# Substitutions in an antibody Fv against a DUF6894 protein

The binder covers a patch of strands, neighboring loops and part of a helix on a DUF6894 domain-containing protein from Methylobacteriaceae. All structures and binding changes described here are computed, not measured.

Target: MPVFFFDVCARGRLETDETGLELASAEAAYLEAYAAIPGLTAELLRAGDQAVGYSFVVTNEAERVLFEIPFHEILGRP

Starting Fv: VH: EVTLKESGPALVKPTQTLTLTCTFSGFSLSTSHMLVGWIRQPPGKALEWLANITRRDKKTYNPSLKNRLTISKDTSKNQVVLTMTNMDPVDTATYYCARHGRIGEAVWGQGTMVTVSS VL: DIQMTQSPSSLSASVGDRVTITCLASEDISFLLAWYQQKPGKAPKLLIYAASTLHSGVPSRFSGSGSGTDYTLTISSLQPEDFATYYCQQYVSDPLTFGGGTKVEIK

Computed backbone of the complex, before any changes:
């Protein structure tokens, strides 16, 4: 199965995922990232931070960026 | 603002080796989701991907070109270089370099026309 | 290798028309599809990536849709500056491959 890496970009700082996940497809990777955002947002809020300026940057084993998900777009806020 | 500029010969004879240089400004080859590629377009025809190089120096090539391609980078000069051996008139095309890093960083150069003829 | 079959190869349309261009992949590309616009003598410009996400600065009359092997670019109301050639490109795997292009011409 292909491996996907879930880097987090936080206002210009990049936190790289050095482990990755084996998932069946890019759709599965998108859903995995999407599902993680509410919990991560809650953790940010508890730490006195905000989800604004945070995004997932999802890459494959070839170091190609496939898609990005800003945390705030998942929460549906205009 | 990120800009890319291709440079190299406009005319190449059959069998010669083509060397093209892509020079960057506005980003570093060492500090981001860097992925730079070369694409060509024969006159009136579709785009064809040639090669990519990443920040960590991972290189990938279009397999149809039978190891005629070599891609490299010089981080200190902010340059990516493509070498293509055994040029043939069918390789006549406009050659583009492009950056495909983060989403807002998808930028192409203006291209350089390379004609292969005797 | 993943073949990208684009249709139509050309079309004629008037300003204000709705234009639809399709792209078929020879295998599932998991929405990892980009659309490019190219005007004569110019480099391609990214319009859409991830099948449906508009690149920054692209007018909202452009939209993309599709999944699996079938993808569509739509221009809801064609403008004079939209007469160009459009290419799809899969980026799920190497070699990266492009569709043959669709030339949109003034009627």
């Amino acid at each position: 199965m292909p491996v996907f890496f879930f880097d987090v970009c936080a206002r210009g700082r990049l936190e790289t995922d050095e482990t990755g996940l084996e998932l069946a497809s890019a759709e599965a990777a998108y859903l995995e990232a999407y599902a993680a955002i509410p919990g991560l947002t809650a953790e940010l809020l508890r730490a006195g931070d905000q989800a604004v300026g945070y995004s997932f940057v999802v890459t494959n084993e070839a170091e190609r960026v496939l898609f990005e998900i800003p945390f705030h777009e998942i929460l549906g806020r205009p | 603002e990120v800009t890319l500029k291709e440079s190299g010969p406009a005319l190449v004879k059959p069998t010669q080796t083509l060397t093209l240089t892509c020079t960057f400004s506005g980003f570093s080859l060492s500090t981001s989701h860097m992925l730079v590629g070369w694409i060509r377009q024969p006159p009136g025809k579709a785009l064809e991907w040639l090669a990519n190089i990443t920040r960590r120096d991972k290189k990938t090539y279009n397999p149809s070109l039978k190891n005629r391609l070599t891609i490299s980078k010089d981080t200190s000069k902010n340059q990516v270089v493509l070498t293509m051996t055994n040029m043939d008139p069918v390789d006549t095309a406009t050659y583009y370099c492009a950056r495909h890093g983060r989403i807002g960083e998808a930028v192409w150069g203006q291209g350089t026309m390379v004609t292969v003829s005797s | 290798d993943i073949q990208m079959t684009q249709s139509p190869s050309s079309l004629s349309a008037s300003v204000g028309d709705r234009v639809t261009i399709t792209c078929l992949a020879s295998e599932d590309i998991s929405f990892l599809l980009a659309w490019y616009q190219q005007k004569p003598g110019k480099a391609p410009k990214l319009l859409i990536y991830a099948a449906s996400t508009l690149h920054s600065g692209v007018p909202s009359r452009f939209s993309g849709s599709g999944s699996g092997t079938d993808y569509t670019l739509t221009i809801s109301s064609l403008q004079p500056e939209d007469f160009a050639t459009y290419y799809c490109q899969q980026y799920v795997s190497d070699p990266l491959t492009f569709g043959g292009g669709t030339k949109v011409e003034i009627k």

Numbering is sequential along each chain rather than by an antibody scheme. Binder residues are marked heavy or light. Each mutant is built on and compared with the reference, the best design so far, which is initially the starting Fv.

## Heavy R55W

Heavy Arg55, in CDR-H2, only grazes target Glu63. Introduced into this binder, R55W is a predicted improvement for binding, and the mutant becomes the reference. The tryptophan rests against target Leu14 and Thr16, probably burying surface that arginine leaves unused, although light Tyr91 loses its contacts with target Leu66.

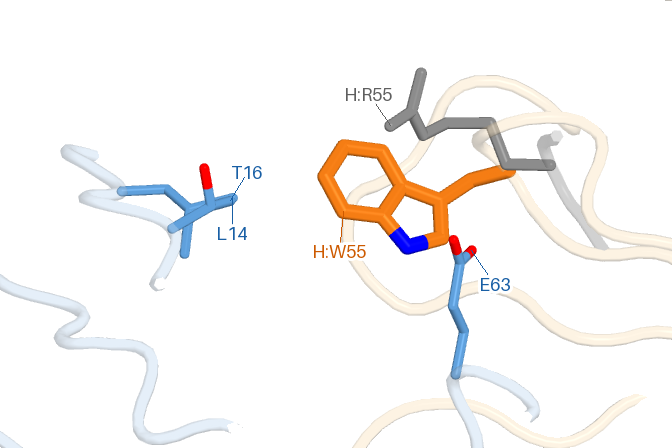
Heavy R55W, with the old side chain in gray, the new one in orange, and target Leu14, Thr16 and Glu63 in blue. Dashes in these pictures mark polar contacts in a single prediction; the description keeps to bonds found in a majority of the models.

## Heavy G101I and R102K

In CDR-H3, heavy Gly101 brushes target Val65, while heavy Arg102 lies against target Cys9 and Val57 and forms a salt bridge with Glu68. The pair is predicted to roughly match the reference and is not retained. Both new side chains make only marginal contact, and the backbone hydrogen bond from heavy Ile103 to target Glu68 disappears. A new hydrogen bond between heavy Asn52 and target Arg64 may partly compensate.

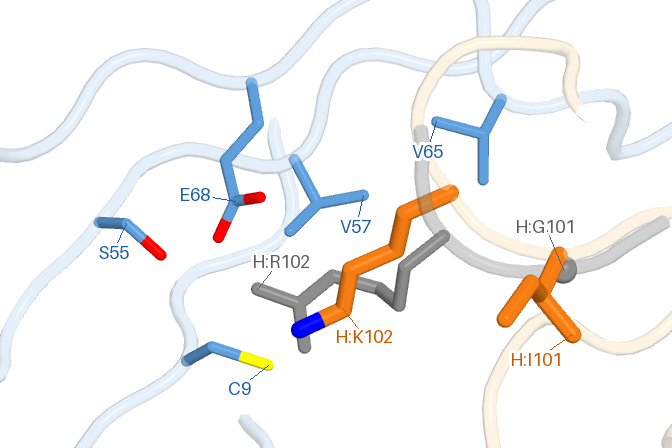
Heavy G101I and R102K with target Cys9, Val57, Val65 and Glu68.

## Heavy R56Y and light Y91Q

Heavy Arg56, in CDR-H2, forms salt bridges with target Glu18 and Glu63, and light Tyr91, in CDR-L3, leans on target Arg64. For binding to the target, the pair is computed to be strongly unfavorable and is dropped. No reliable pose emerges. Lost charge pairing, lost aromatic packing or both could be responsible.

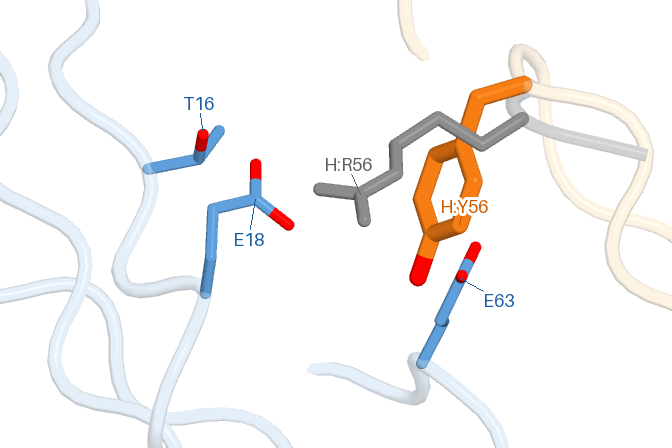
Heavy R56Y, overlaid on the reference pose, with target Thr16, Glu18 and Glu63.

## Light Y91Q and L96Q

Light Tyr91 and Leu96, both in CDR-L3, sit against target Arg64. With both glutamines present, the binder's hold is expected to loosen greatly, so the reference stays. The model cannot place this mutant with confidence. Flexible polar amides may support the arginine poorly. Light Y91Q is a suspect in both this mutant and the previous one, but neither isolates it.

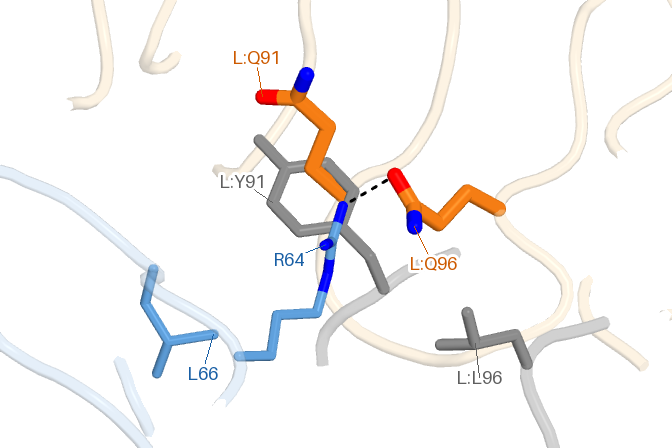
Light Y91Q and L96Q with target Arg64 and Leu66.

## Light V92A

Light Val92, in CDR-L3, hydrogen-bonds through its backbone to target Asn60. In this binder, V92A is modelled as a neutral change and is not kept. Alanine makes only faint contact with that asparagine, while light Tyr91 regains packing against target Leu66. The valine side chain appears to contribute little.

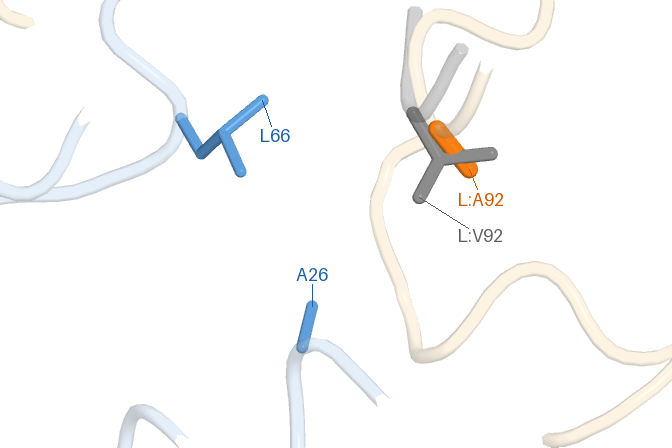
Light V92A with target Ala26 and Leu66.

## Heavy R102I

Heavy Arg102 spans target Cys9 and Val57 and pairs with Glu68. The R102I mutant underperforms the reference in the prediction and is discarded. Isoleucine merely skims target Val65, and heavy His33, Trp55 and Ile103 also lose contacts. Since the lysine mutant holds level without the salt bridge, a positive charge near target Glu68 may be what matters, though the accompanying heavy G101I clouds that comparison.

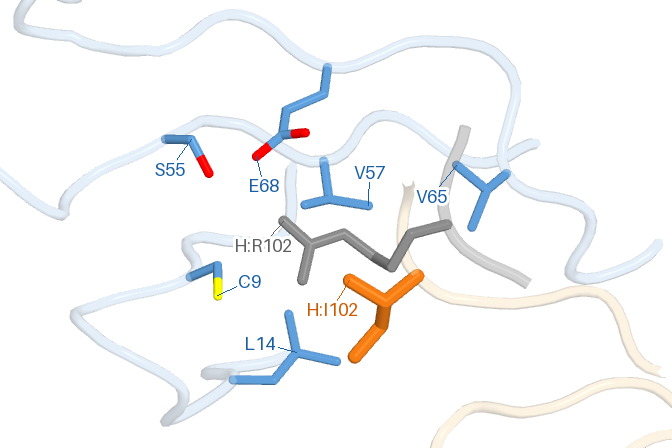
Heavy R102I with target Cys9, Leu14, Val57, Val65 and Glu68.

## Light L32D

Light Leu32, in CDR-L1, nestles against target Ala26 and Leu66. Toward this target, L32D is predicted to be highly unfavorable and is not adopted. There is no dependable pose to inspect, but a carboxylate on this nonpolar patch would probably shed water without gaining a partner. Nearby target Glu27 could also repel it.

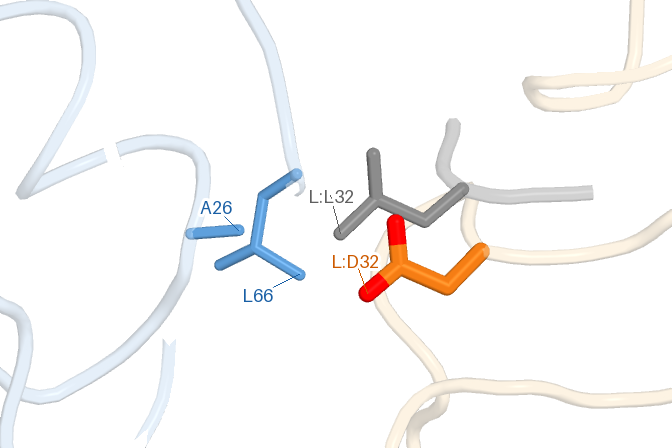
Light L32D with target Ala26 and Leu66.

## Heavy S32P

Heavy Ser32, in CDR-H1, scarcely reaches target Leu14. Provided S32P is present, the binder's hold is expected to tighten, and this mutant becomes the reference. Proline takes over packing against that leucine from heavy His33, and its nonpolar ring may also steady the loop. Hydrogen bonds appear from heavy Asn52 to target Arg64 and from light Ser30 to the backbone of target Glu27, while heavy Ile103 and light Tyr91 lose contacts.

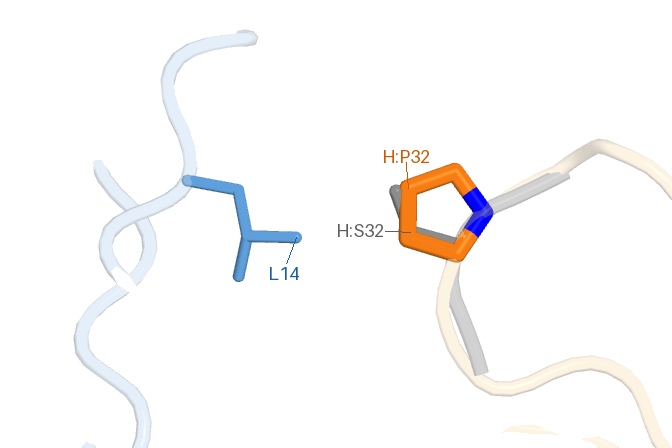
Heavy S32P with target Leu14.

## Heavy A106D

Heavy Ala106, in CDR-H3, has no stable contact with the target. Introduced here, A106D is neutral for predicted binding and is not carried forward. Aspartate also stays clear of the target, which probably explains why its charge is tolerated.

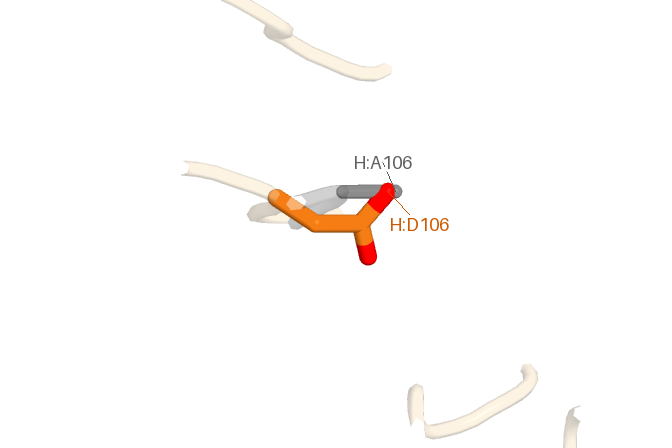
Heavy A106D, with no target residue near enough to draw.

## Heavy L35Y and H100Y

Heavy Leu35, in CDR-H1, presses on target Arg64, which heavy His100 in CDR-H3 touches only lightly. Against the reference, the pair stands about level in the model and is set aside. Heavy Tyr35 preserves the packing, while heavy Tyr100 makes no persistent contact. An aromatic ring seems able to stand in for the leucine.

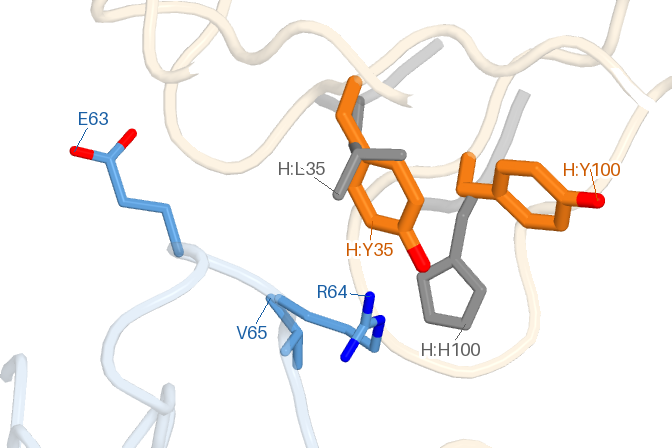
Heavy L35Y and H100Y with target Glu63, Arg64 and Val65.

## Light L96W

Light Leu96 also borders target Arg64. On binding to the target, L96W has essentially no computed effect, and the reference is unchanged. Tryptophan lies against the same arginine without finding another partner, suggesting that leucine already supplies enough nonpolar surface.

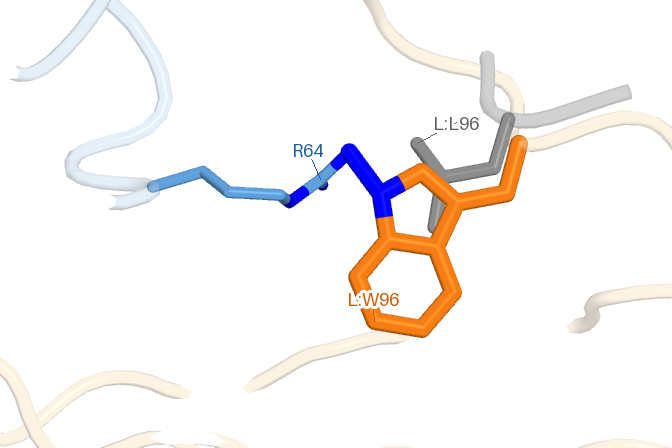
Light L96W with target Arg64.

## Heavy T54N

Heavy Thr54, in CDR-H2, both hydrogen-bonds to and packs against target Glu63. With T54N present, the binder's hold is predicted to loosen, so threonine stays. Asparagine keeps a hydrogen bond, but neither it nor heavy Arg56 packs against the glutamate. The longer amide may disturb a close fit.

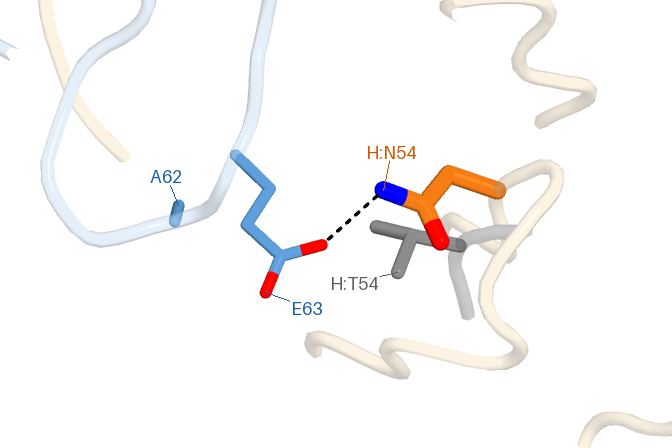
Heavy T54N with target Ala62 and Glu63.

## Heavy T54S

This substitution removes the methyl group from heavy Thr54, beside target Glu63. In this binder, T54S is a neutral change for modelled binding and is not retained. Serine maintains both the hydrogen bond and the packing, which suggests that a compact hydroxyl side chain suffices.

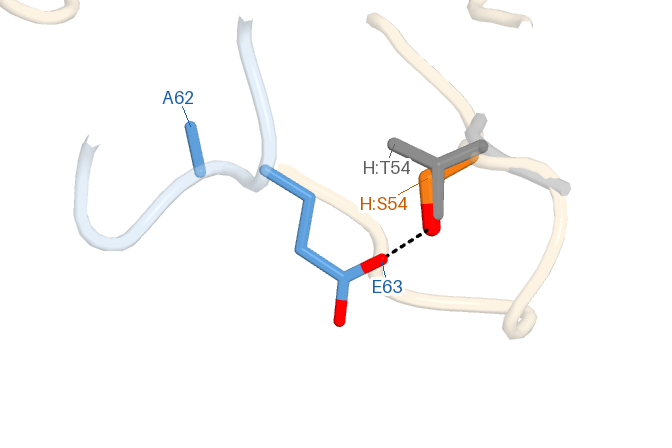
Heavy T54S with target Ala62 and Glu63.

## Light V92M

Light Val92 engages target Asn60 through its main chain. The V92M mutant is predicted to perform much like the reference, which remains in place. The backbone bond persists, and light Asp94 adds a hydrogen bond to the same asparagine without evident benefit. As with alanine, side-chain identity seems to matter little here.

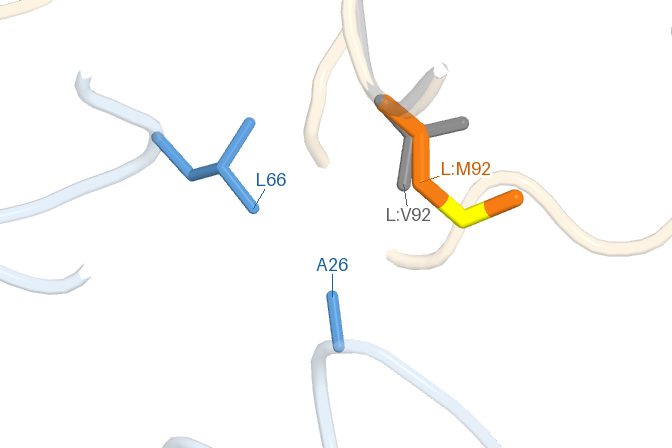
Light V92M with target Ala26 and Leu66.

## Heavy H100Y

Heavy His100, at the fringe of target Arg64, is now replaced alone. Toward the target, H100Y has no appreciable predicted effect and is left out. Tyrosine makes similarly slight contact. This implies that heavy L35Y is also close to neutral in the earlier pair.

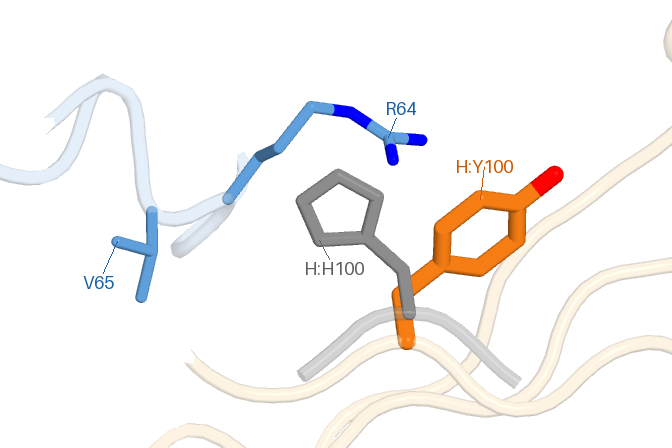
Heavy H100Y with target Arg64 and Val65.

## Heavy G104P and E105F

Neither heavy Gly104 nor heavy Glu105, in CDR-H3, consistently touches the target. Provided both substitutions are present, the binder's hold is expected to tighten, and the mutant becomes the reference.

The new residues make no lasting target contact either. Elsewhere, target Arg64 gains packing from heavy His100 and a hydrogen bond from the light Tyr91 backbone, and light Phe31 meets target Tyr30. Hydrogen bonds from heavy Asn52 and light Val92 are lost. A stiffer loop or the removal of negative charge near an acidic target may help indirectly, but the two substitutions cannot be credited separately.

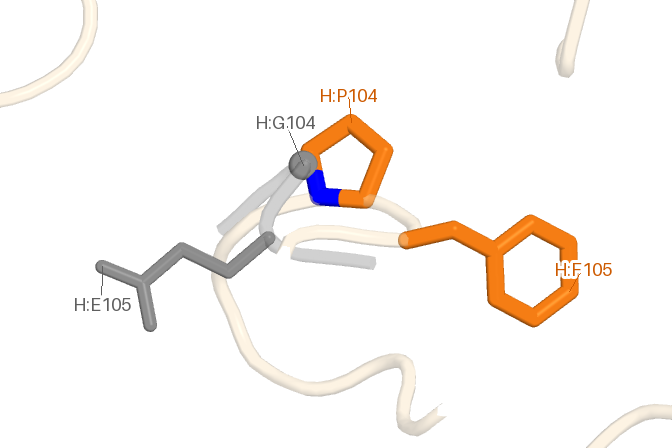
Heavy G104P and E105F, with no target residue near enough to draw.

## Heavy L35N and T54H

Heavy Leu35 supports target Arg64, and heavy Thr54 engages target Glu63. Introduced together, L35N and T54H are a large predicted setback and are not kept. Heavy Asn35 loses steady contact, heavy His54 bonds instead to the backbone of target Ala62, and heavy Thr60 no longer rests on that alanine. Disrupting contacts with adjacent target residues probably explains the loss, though each substitution's share is unknown.

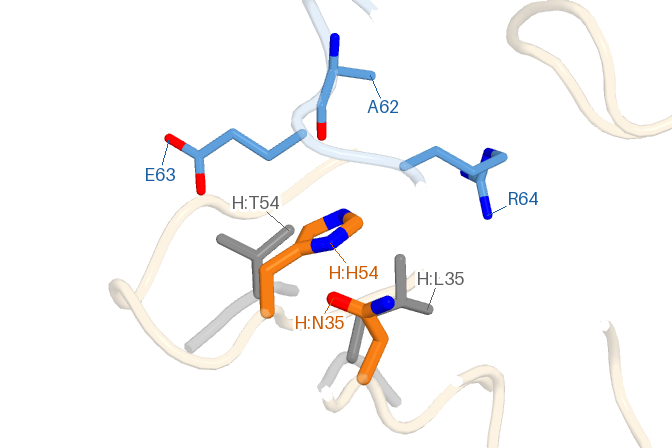
Heavy L35N and T54H with target Ala62, Glu63 and Arg64.

## Heavy S32P, R55W, G104P and E105F combined

The best design in the series carries these four heavy substitutions and an unchanged light chain. Its predicted binding ranks far above that of the start, and its interface is modelled with confidence.

Final Fv: VH: EVTLKESGPALVKPTQTLTLTCTFSGFSLSTPHMLVGWIRQPPGKALEWLANITWRDKKTYNPSLKNRLTISKDTSKNQVVLTMTNMDPVDTATYYCARHGRIPFAVWGQGTMVTVSS VL: DIQMTQSPSSLSASVGDRVTITCLASEDISFLLAWYQQKPGKAPKLLIYAASTLHSGVPSRFSGSGSGTDYTLTISSLQPEDFATYYCQQYVSDPLTFGGGTKVEIK

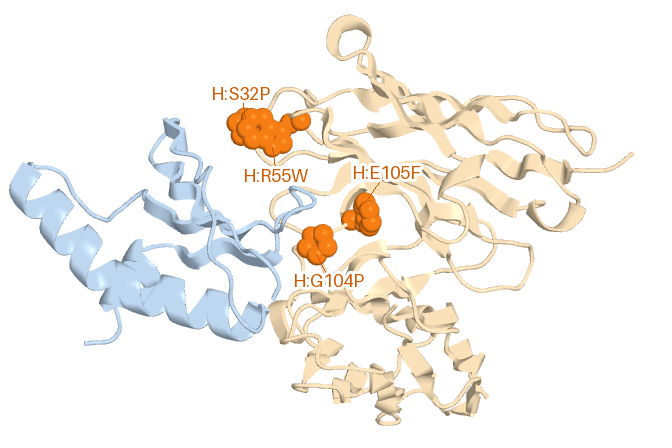
The final complex, with the target in pale blue, the binder in pale orange and side chains that differ from the start as orange spheres.

## What the target asks of a binder

The predictions favor nonpolar cover for the target's exposed leucines: heavy Pro32 and Trp55 on target Leu14, and light Leu32 on target Ala26 and Leu66. Around target Arg64, they favor leucine or an aromatic ring at heavy 35 and light 96, alongside light Tyr91 and a salt bridge from light Asp94. Heavy His33 and light Phe31 add contacts but are not varied.

The target's glutamates are best met, in these models, by threonine or serine at heavy 54 for Glu63, arginine at heavy 56 for Glu18 and Glu63, and a positive side chain at heavy 102 for Glu68. Heavy Pro104 and Phe105 are favored as a pair, while light 92, heavy 100 and heavy 106 tolerate the substitutions tried.

The predictions argue against aspartate at light 32, isoleucine at heavy 102 and asparagine at heavy 54. They also disfavor polar amides in place of the side chains surrounding target Arg64, as well as heavy R56Y and T54H, although that evidence comes only from paired substitutions.